# A minibinder on the surface of aspartate 1-decarboxylase

The surface covered by this binder consisted of a short helix, the acidic loops near it, and a loop-and-strand segment with exposed hydrophobic side chains. It belonged to aspartate 1-decarboxylase from Clostridiales Family XVII. Incertae Sedis.

Target sequence: MLRQLLKSKIHRATVTEANLNYVGSLTLGYSLCEAADIWPHEFVHITNINTGIHWVTYVIRDEENEGSVCLNGTAARHFHPGDPVIIMAYGLFSDDEAHSGHRPYFVYVDPDNRITNVRHGEEPFSFPPSP

Starting minibinder, 94 residues: DYEMLSGTVVGSLKSIKFYFEGGAKDEAVVHLIERLVEAAAGLSEGELAEVLRNHLEYVNTAREAMEDLRDRGYPGKDVIEKALRVVARVKAAN

Folding the sequences together gives this model.
Amino acid sequence: MLRQLLKSKIHRATVTEANLNYVGSLTLGYSLCEAADIWPHEFVHITNINTGIHWVTYVIRDEENEGSVCLNGTAARHFHPGDPVIIMAYGLFSDDEAHSGHRPYFVYVDPDNRITNVRHGEEPFSFPPSP
Amino acid sequence: DYEMLSGTVVGSLKSIKFYFEGGAKDEAVVHLIERLVEAAAGLSEGELAEVLRNHLEYVNTAREAMEDLRDRGYPGKDVIEKALRVVARVKAAN
């Protein structure tokens, strides 16, 4: 049996650009992709912490900028440069993988979207680590 | 898929260099090393050697980061040793 489980989360990344005129997607910096195990074209969820808007789209990998977080297309009406967001990737896991102690990666970044910390798994009622 | 896995290998090497040279916390660098090991495991020896030989600057910096972590006794030594074996494949036979 396959279960959809959280694979990774990028916590409180900063939107770097919003381009209404581009085809709908999330352009995501190459280092963020690697840290969160996100491939080009992968399905992701994005929450705007300021507004509570939840959006789903696919990833375009930015090969030149390590920390891009650019909302393209109609998402640009709901996400603006400087907004803090949560980016979540999910995967399909077998019962065996889930029972083998599956723990998502939690990627924490500074305001420039540089990785400051990574955690495996999450305790109940957790707060993000201090910078 | 060679294109996706080779891209992840290159992206991980670039990321390791960026964070190691920038003085990032060991945990961030080790996480990226782990990403490299996972991606490399999906490539054949010949494929991996080709990708590594085409990106020697990044390979050399990544190896320096791995050796630094190992020499300082960073916890998670198993993944660092695996990563050192991955980058050593730059010399693999065809």
């Amino acid at each position: 049996m396959l279960r959809q489980l959280l694979k990774s989360k990028i916590h409180r990344a900063t939107v770097t650009e919003a381009n209404l005129n581009y085809v709908g997607s999330l352009t995501l910096g190459y280092s963020l992709c690697e840290a969160a195990d996100i491939w080009p074209h992968e399905f992701v969820h994005i929450t705007n912490i300021n507004t509570g808007i939840h959006w789903v789209t696919y990833v375009i990998r930015d090969e030149e900028n390590e920390g891009s977080v650019c909302l393209n297309g109609t998402a640009a009406r709901h996400f603006h440069p400087g907004d803090p967001v949560i980016i979540m990737a999910y995967g399909l896991f077998s019962d065996d993988e889930a029972h083998s102690g599956h723990r998502p990666y939690f990627v924490y970044v500074d305001p420039d979207n540089r990785i400051t910390n990574v955690r495996h798994g999450e305790e109940p009622f957790s707060f993000p680590p201090s910078p | 898929d060679y294109e996706m896995l080779s891209g992840t290998v290159v992206g991980s090497l670039k990321s390791i260099k960026f964070y190691f040279e920038g003085g990032a916390k060991d945990e961030a660098v080790v996480h990226l090393i782990e990403r490299l090991v996972e991606a490399a495991a999906g490539l054949s020896e010949g494929e991996l050697a080709e990708v590594l030989r085409n990106h020697l600057e990044y390979v050399n910096t990544a190896r320096e980061a791995m050796e630094d972590l190992r020499d300082r006794g960073y916890p998670g030594k198993d993944v660092i040793e695996k990563a050192l074996r991955v980058v050593a494949r730059v010399k693999a036979a065809n």

All structures and binding outcomes here were computed, not measured.

The binder's first helix laid Met4 against target Trp39 and Pro40, Lys14 against target Tyr30, and Phe18 and Tyr19 against target Arg114. Its second helix brought His31, Leu32 and Arg35 to the target stretch from Glu34 to Asp37. Each round made substitutions in the parent, the best design so far, and only an improved variant replaced it.

## Round 1: Ala28Asn and His31Leu

With Ala28Asn and His31Leu, predicted binding dropped sharply. On the second helix, Ala28 had rested on target Ile115, while His31 had hydrogen-bonded to the backbone of target Ala35 and packed against Tyr105 and Val118. The variant could not be placed reliably. Leucine cannot make that hydrogen bond, but either substitution may have been responsible.

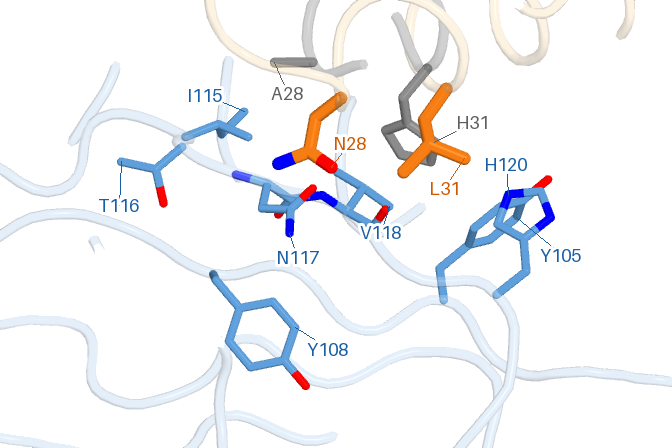
His31Leu and Ala28Asn are overlaid on the parent's pose near target Tyr105, Ile115 and Val118, with old side chains gray, new ones orange and target residues blue. The close-ups each come from a single predicted structure, whose polar contacts are dashed; the description keeps to bonds found in a majority of the models.

## Round 2: Ser15Pro

The Ser15Pro variant's modelled affinity was far lower than the parent's. Binder Ser15 had hydrogen-bonded to target Ser31, and no dependable pose remained. Proline lacks the hydroxyl and probably also distorted the first helix.

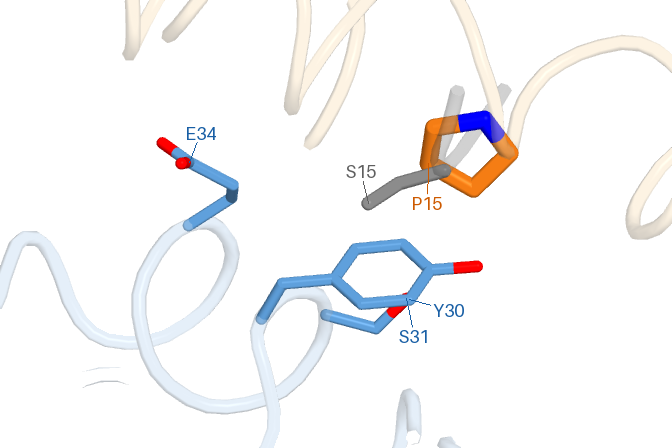
Ser15Pro is overlaid on the parent's pose beside target Tyr30, Ser31 and Glu34.

## Round 3: Thr8Ser

Thr8Ser was expected to give much stronger binding. Threonine, on the first helix, had only grazed target Glu34 and Trp39. Serine hydrogen-bonded to Glu34, and binder Ser12, a turn away, now did too. Removing the methyl group may have let both hydroxyls approach the carboxylate. This variant became the parent.

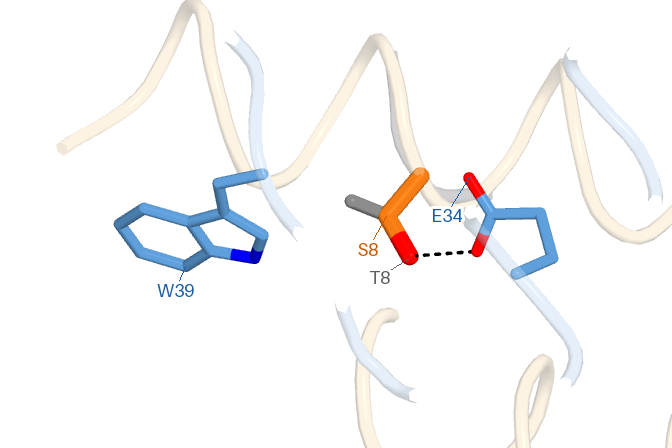
Thr8Ser is shown with target Glu34 and Trp39.

## Round 4: Ser15Gln and His31Ile

With Ser15Gln and His31Ile, computed association deteriorated greatly. The old side chains had hydrogen-bonded to target Ser31 and the Ala35 backbone, respectively, and the variant's placement was uncertain. Glutamine may have been too long, and isoleucine has no polar group, but their effects were not separated.

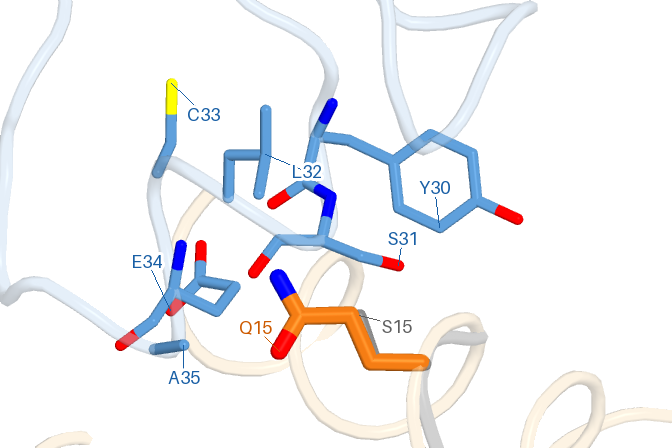
Ser15Gln is overlaid on the parent's pose along target Tyr30 to Ala35.

## Round 5: Gly7Tyr

The prediction for Gly7Tyr was that binding went down. Glycine, on the first helix, had scarcely reached target Arg61. Tyrosine packed against it and hydrogen-bonded to it through the binder backbone, while binder Lys14 gained a salt bridge to target Glu63. These added contacts did not explain the loss.

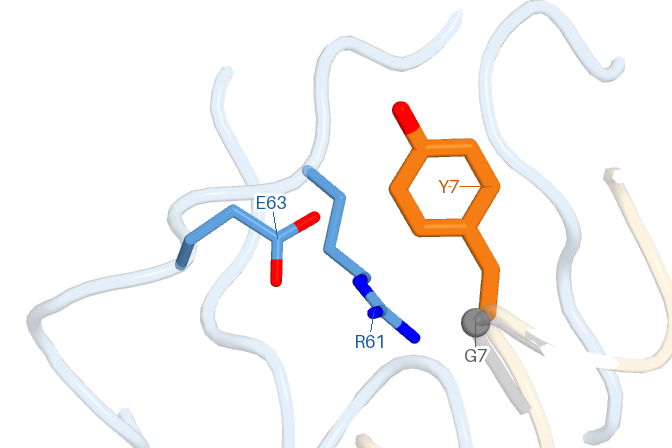
Gly7Tyr is shown with target Arg61 and Glu63.

## Round 6: Leu32His

Leu32His made modelled binding fall steeply. The binder's leucine had sat against target Ala35, and the variant found no convincing pose. A polar ring presumably suited this nonpolar contact poorly.

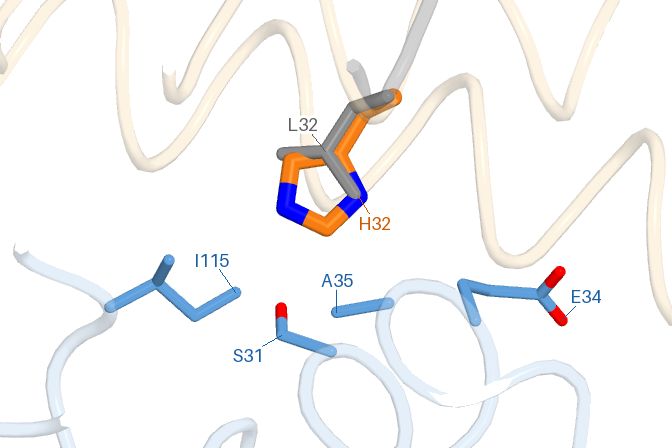
Leu32His is overlaid on the parent's pose near target Ser31, Glu34, Ala35 and Ile115.

## Round 7: Ser8Pro and Ala28Lys

Predicted affinity with Ser8Pro and Ala28Lys was far lower. Proline gave up the hydrogen bond to target Glu34. The binder docked differently, with position 28, formerly near target Ile115, forming a salt bridge to target Glu17. A disturbed helix or a charge beside hydrophobic surface could each have disfavored the old pose.

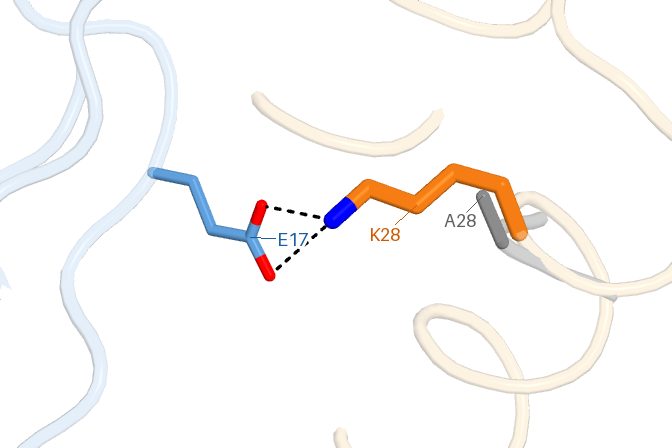
Ala28Lys is shown with target Glu17, the parent overlaid on the new pose.

## Round 8: Gly11Ala and Leu32Phe

The variant with Gly11Ala and Leu32Phe was expected to bind more strongly. Alanine packed against target Glu34, which glycine had only brushed. Phenylalanine kept leucine's contact with target Ala35 and also reached Ser31, Glu34 and Ile115. Binder Arg35 gained a salt bridge to Glu34, although binder Met4 and Ser15 lost some packing. The larger side chains plausibly filled space around the target helix, and both were carried forward.

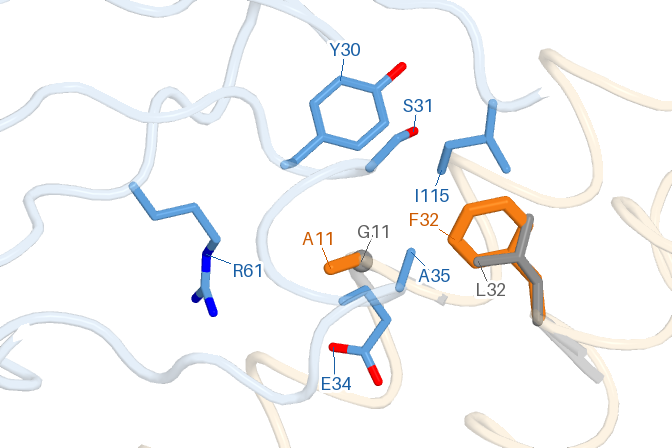
Leu32Phe and Gly11Ala are shown with target Tyr30, Glu34, Ala35 and Ile115.

## Round 9: Lys14Glu, Glu27Lys and Phe32Leu

With Lys14Glu, Glu27Lys and Phe32Leu, modelled association worsened severely. Binder Lys14 had lain on target Tyr30 and hydrogen-bonded to the Glu63 backbone, whereas binder Glu27 had hardly met target Asn117. No reliable pose emerged. Glutamate at position 14 may have been repelled by the acidic loop, though the phenyl ring was lost at the same time.

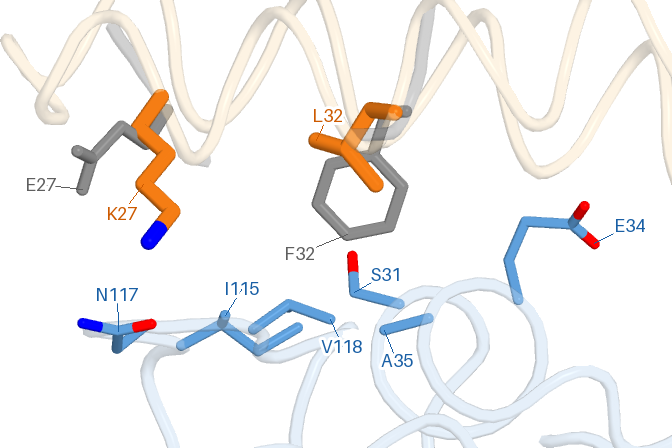
Phe32Leu and Glu27Lys are overlaid on the parent's pose near target Ala35, Ile115 and Asn117.

## Round 10: His31Asp

For His31Asp, the computed call was that binding went far down. Aspartate kept contact with target Val118 but lost Ala35 and Tyr105. The pose shifted, parting binder Tyr19 from target Arg114 and breaking binder Arg35's salt bridges to target Glu34 and Asp37. The site apparently favored a ring able to donate a hydrogen bond.

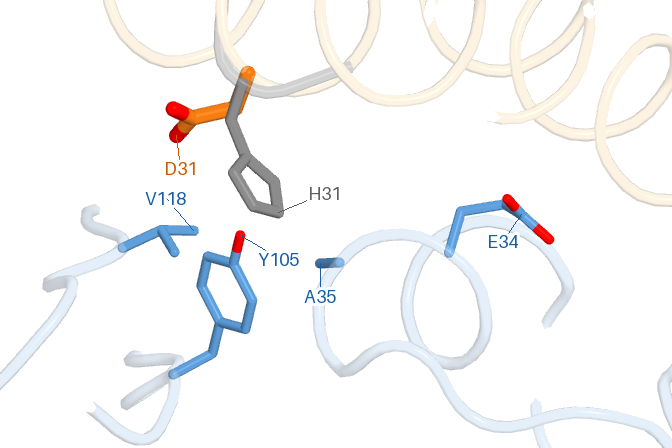
His31Asp is shown with target Glu34, Ala35, Tyr105 and Val118.

## Round 11: Lys14Ser

Lys14Ser cut predicted binding heavily. The variant had no trustworthy placement. Serine was probably too short to lie along target Tyr30 and reach the Glu63 backbone as lysine had.

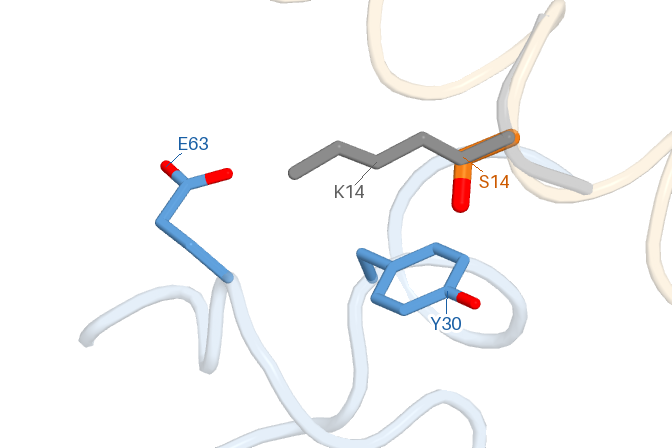
Lys14Ser is overlaid on the parent's pose beside target Tyr30 and Glu63.

## Round 12: Ser12Leu and Phe18Leu

Computed affinity with Ser12Leu and Phe18Leu was much lower. Binder Ser12 had hydrogen-bonded to target Glu34, and Phe18 had leaned on target Glu66 and Arg114. The new pose was unresolved, and losing either the hydroxyl or the flat ring could have mattered.

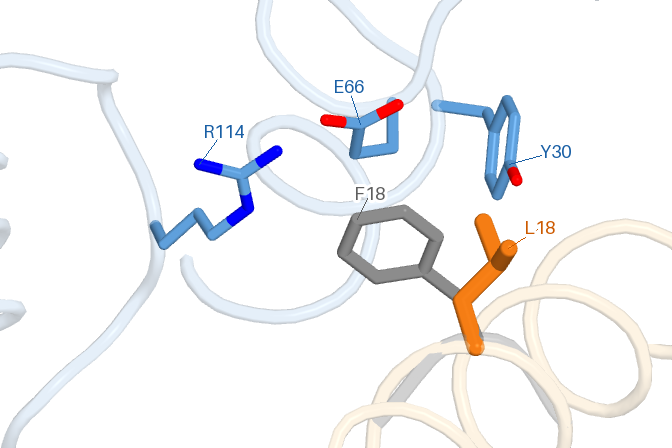
Phe18Leu is overlaid on the parent's pose near target Tyr30, Glu66 and Arg114.

## Round 13: Gly7Glu

The Gly7Glu variant was expected to bind far more weakly. A glancing contact with target Arg61 became a salt bridge, which left the loss unexplained. Taken with the tyrosine result, it suggested that large side chains fitted poorly here.

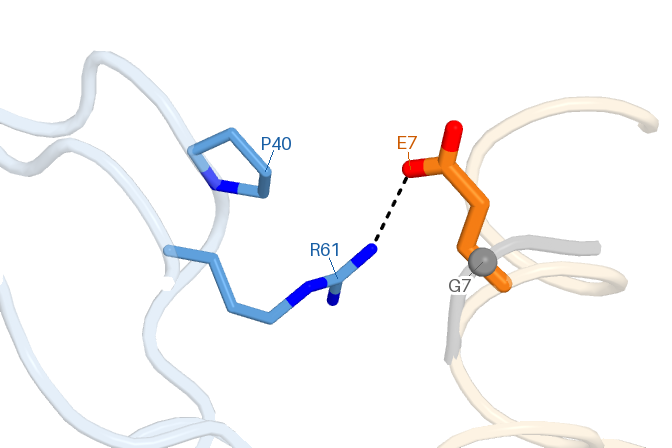
Gly7Glu is shown with target Pro40 and Arg61.

## Round 14: Ala93Ser

With Ala93Ser, predicted association held about steady. Neither residue, in a loop at the binder's end, made lasting contact with the target. The parent was retained.

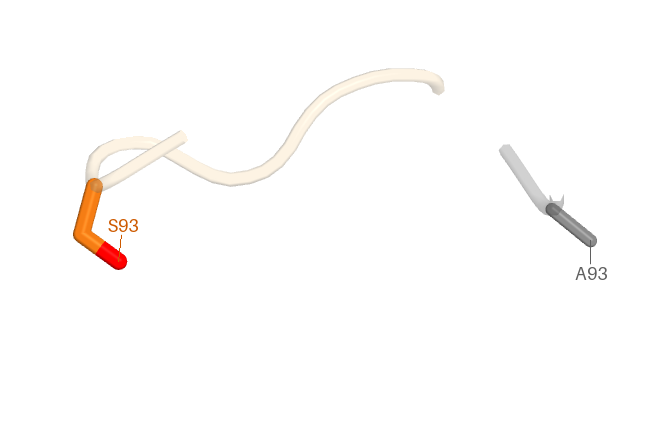
Ala93Ser is shown with the parent overlaid on the new pose and no target residue nearby.

## Round 15: Glu21Asp, Ala28Val and Glu38Leu

The prediction for Glu21Asp, Ala28Val and Glu38Leu was that binding went up. Where alanine had skimmed target Ile115, valine packed against both Ile115 and Thr116, and binder Ala11 gained contact with target Tyr30. Helical binder positions 21 and 38 had no persistent target contact before or after. Valine was thus the likeliest contributor, though it was not tested alone. All three entered the parent.

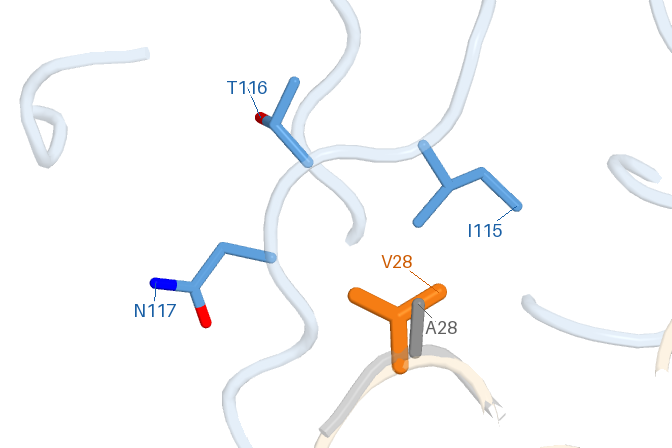
Ala28Val is shown with target Ile115, Thr116 and Asn117.

## Round 16: Gly7Ser and Ser12Leu

Gly7Ser and Ser12Leu left modelled binding roughly unchanged. Binder Ser7 hydrogen-bonded to target Arg61, which glycine had only brushed. Leu12 exchanged a hydrogen bond with target Glu34 for packing, and binder Arg35 lost its packing and salt bridge with that glutamate. Gains and losses may have cancelled, and neither substitution was kept.

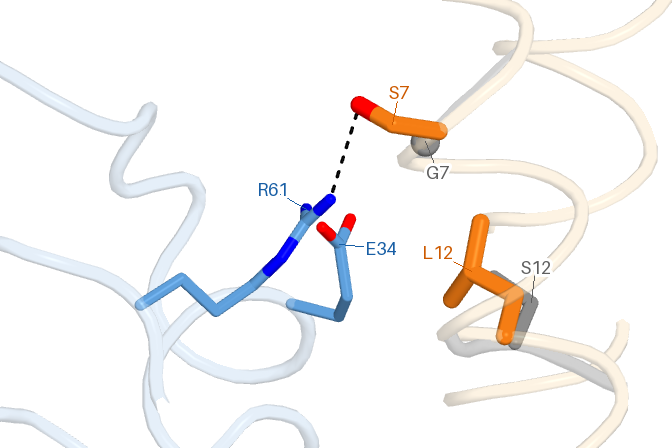
Ser12Leu and Gly7Ser are shown with target Glu34 and Arg61.

## Round 17: Tyr19Ile

The Tyr19Ile variant's predicted affinity was far lower. Tyrosine had packed against target Ser31, Arg114 and Ile115 and hydrogen-bonded to the Ile115 backbone. Isoleucine merely grazed Ile115, and binder Val28 lost contact with target Thr116. Both the ring's reach and its hydroxyl probably mattered.

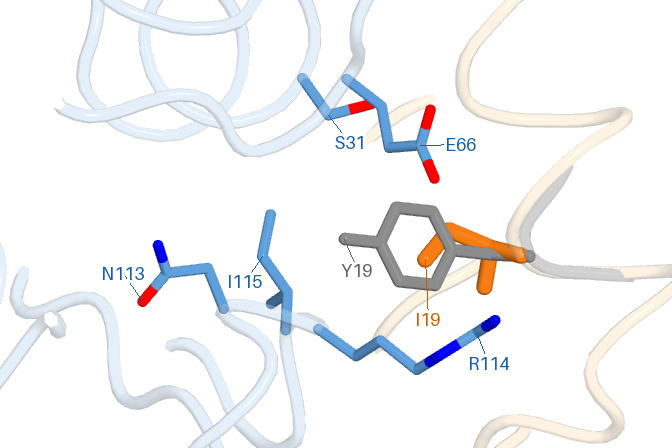
Tyr19Ile is shown with target Ser31, Arg114 and Ile115.

## Round 18: Val28Ile

The Val28Ile variant was expected to bind about on par with the parent. Isoleucine kept valine's contacts and added target Asn117. Binder Lys25 gained a hydrogen bond to the target Thr116 backbone, but binder Ala11 lost target Tyr30. The exchange seemed even, and valine stayed.

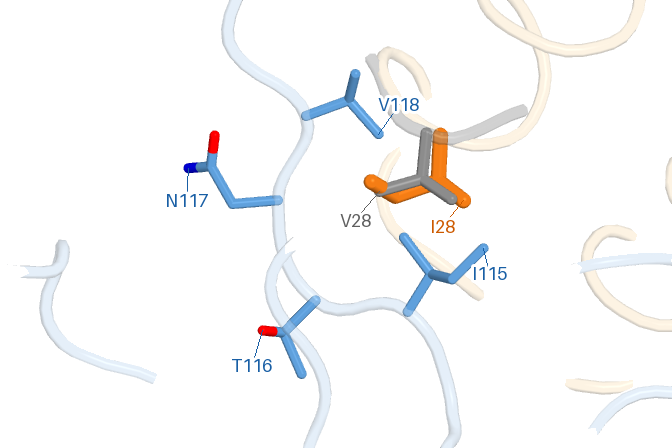
Val28Ile is shown with target Ile115 to Val118.

## What the target wanted from a binder

The best design came from round 15 and carried Thr8Ser, Gly11Ala, Glu21Asp, Ala28Val, Leu32Phe and Glu38Leu. Its predicted binding was far stronger than the starting design's, and its interface was modelled with confidence.

Final sequence: DYEMLSGSVVASLKSIKFYFDGGAKDEVVVHFIERLVLAAAGLSEGELAEVLRNHLEYVNTAREAMEDLRDRGYPGKDVIEKALRVVARVKAAN

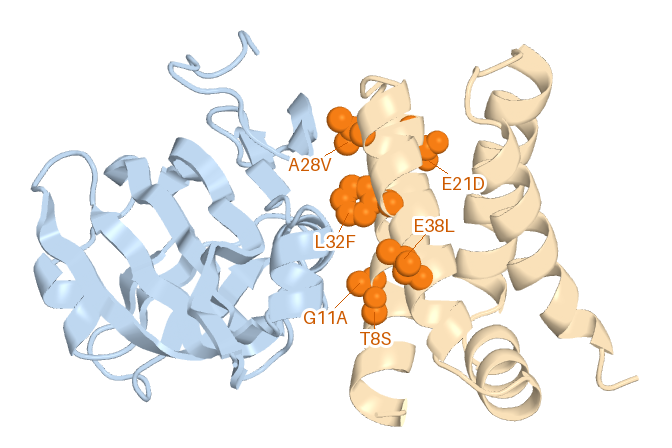
The final complex is shown with the target pale blue, the binder pale orange and side chains that differ from the start as orange spheres.

On the binder's first helix, the predictions favored small residues facing the target helix: Ser8, Ala11 and Ser12 around target Glu34, and Ser15 at target Ser31. Position 12 also accepted leucine alongside Gly7Ser. Longer side chains reached the flanking loops, with Lys14 spanning target Tyr30 and Glu63, and Phe18 and Tyr19 meeting target Arg114. The case for Phe18 rested on paired substitutions only.

On the second helix, they favored valine or isoleucine at position 28 against target Ile115, histidine at 31 for the target Ala35 backbone, and a large hydrophobic residue at 32. Binder Arg35, never varied, paired with target Glu34 and Asp37.

The predictions disfavored proline in the first helix, large residues at binder position 7, a polar ring at 32, and every tested replacement of binder Lys14, Tyr19 or His31. An added salt bridge did not by itself signal better predicted binding.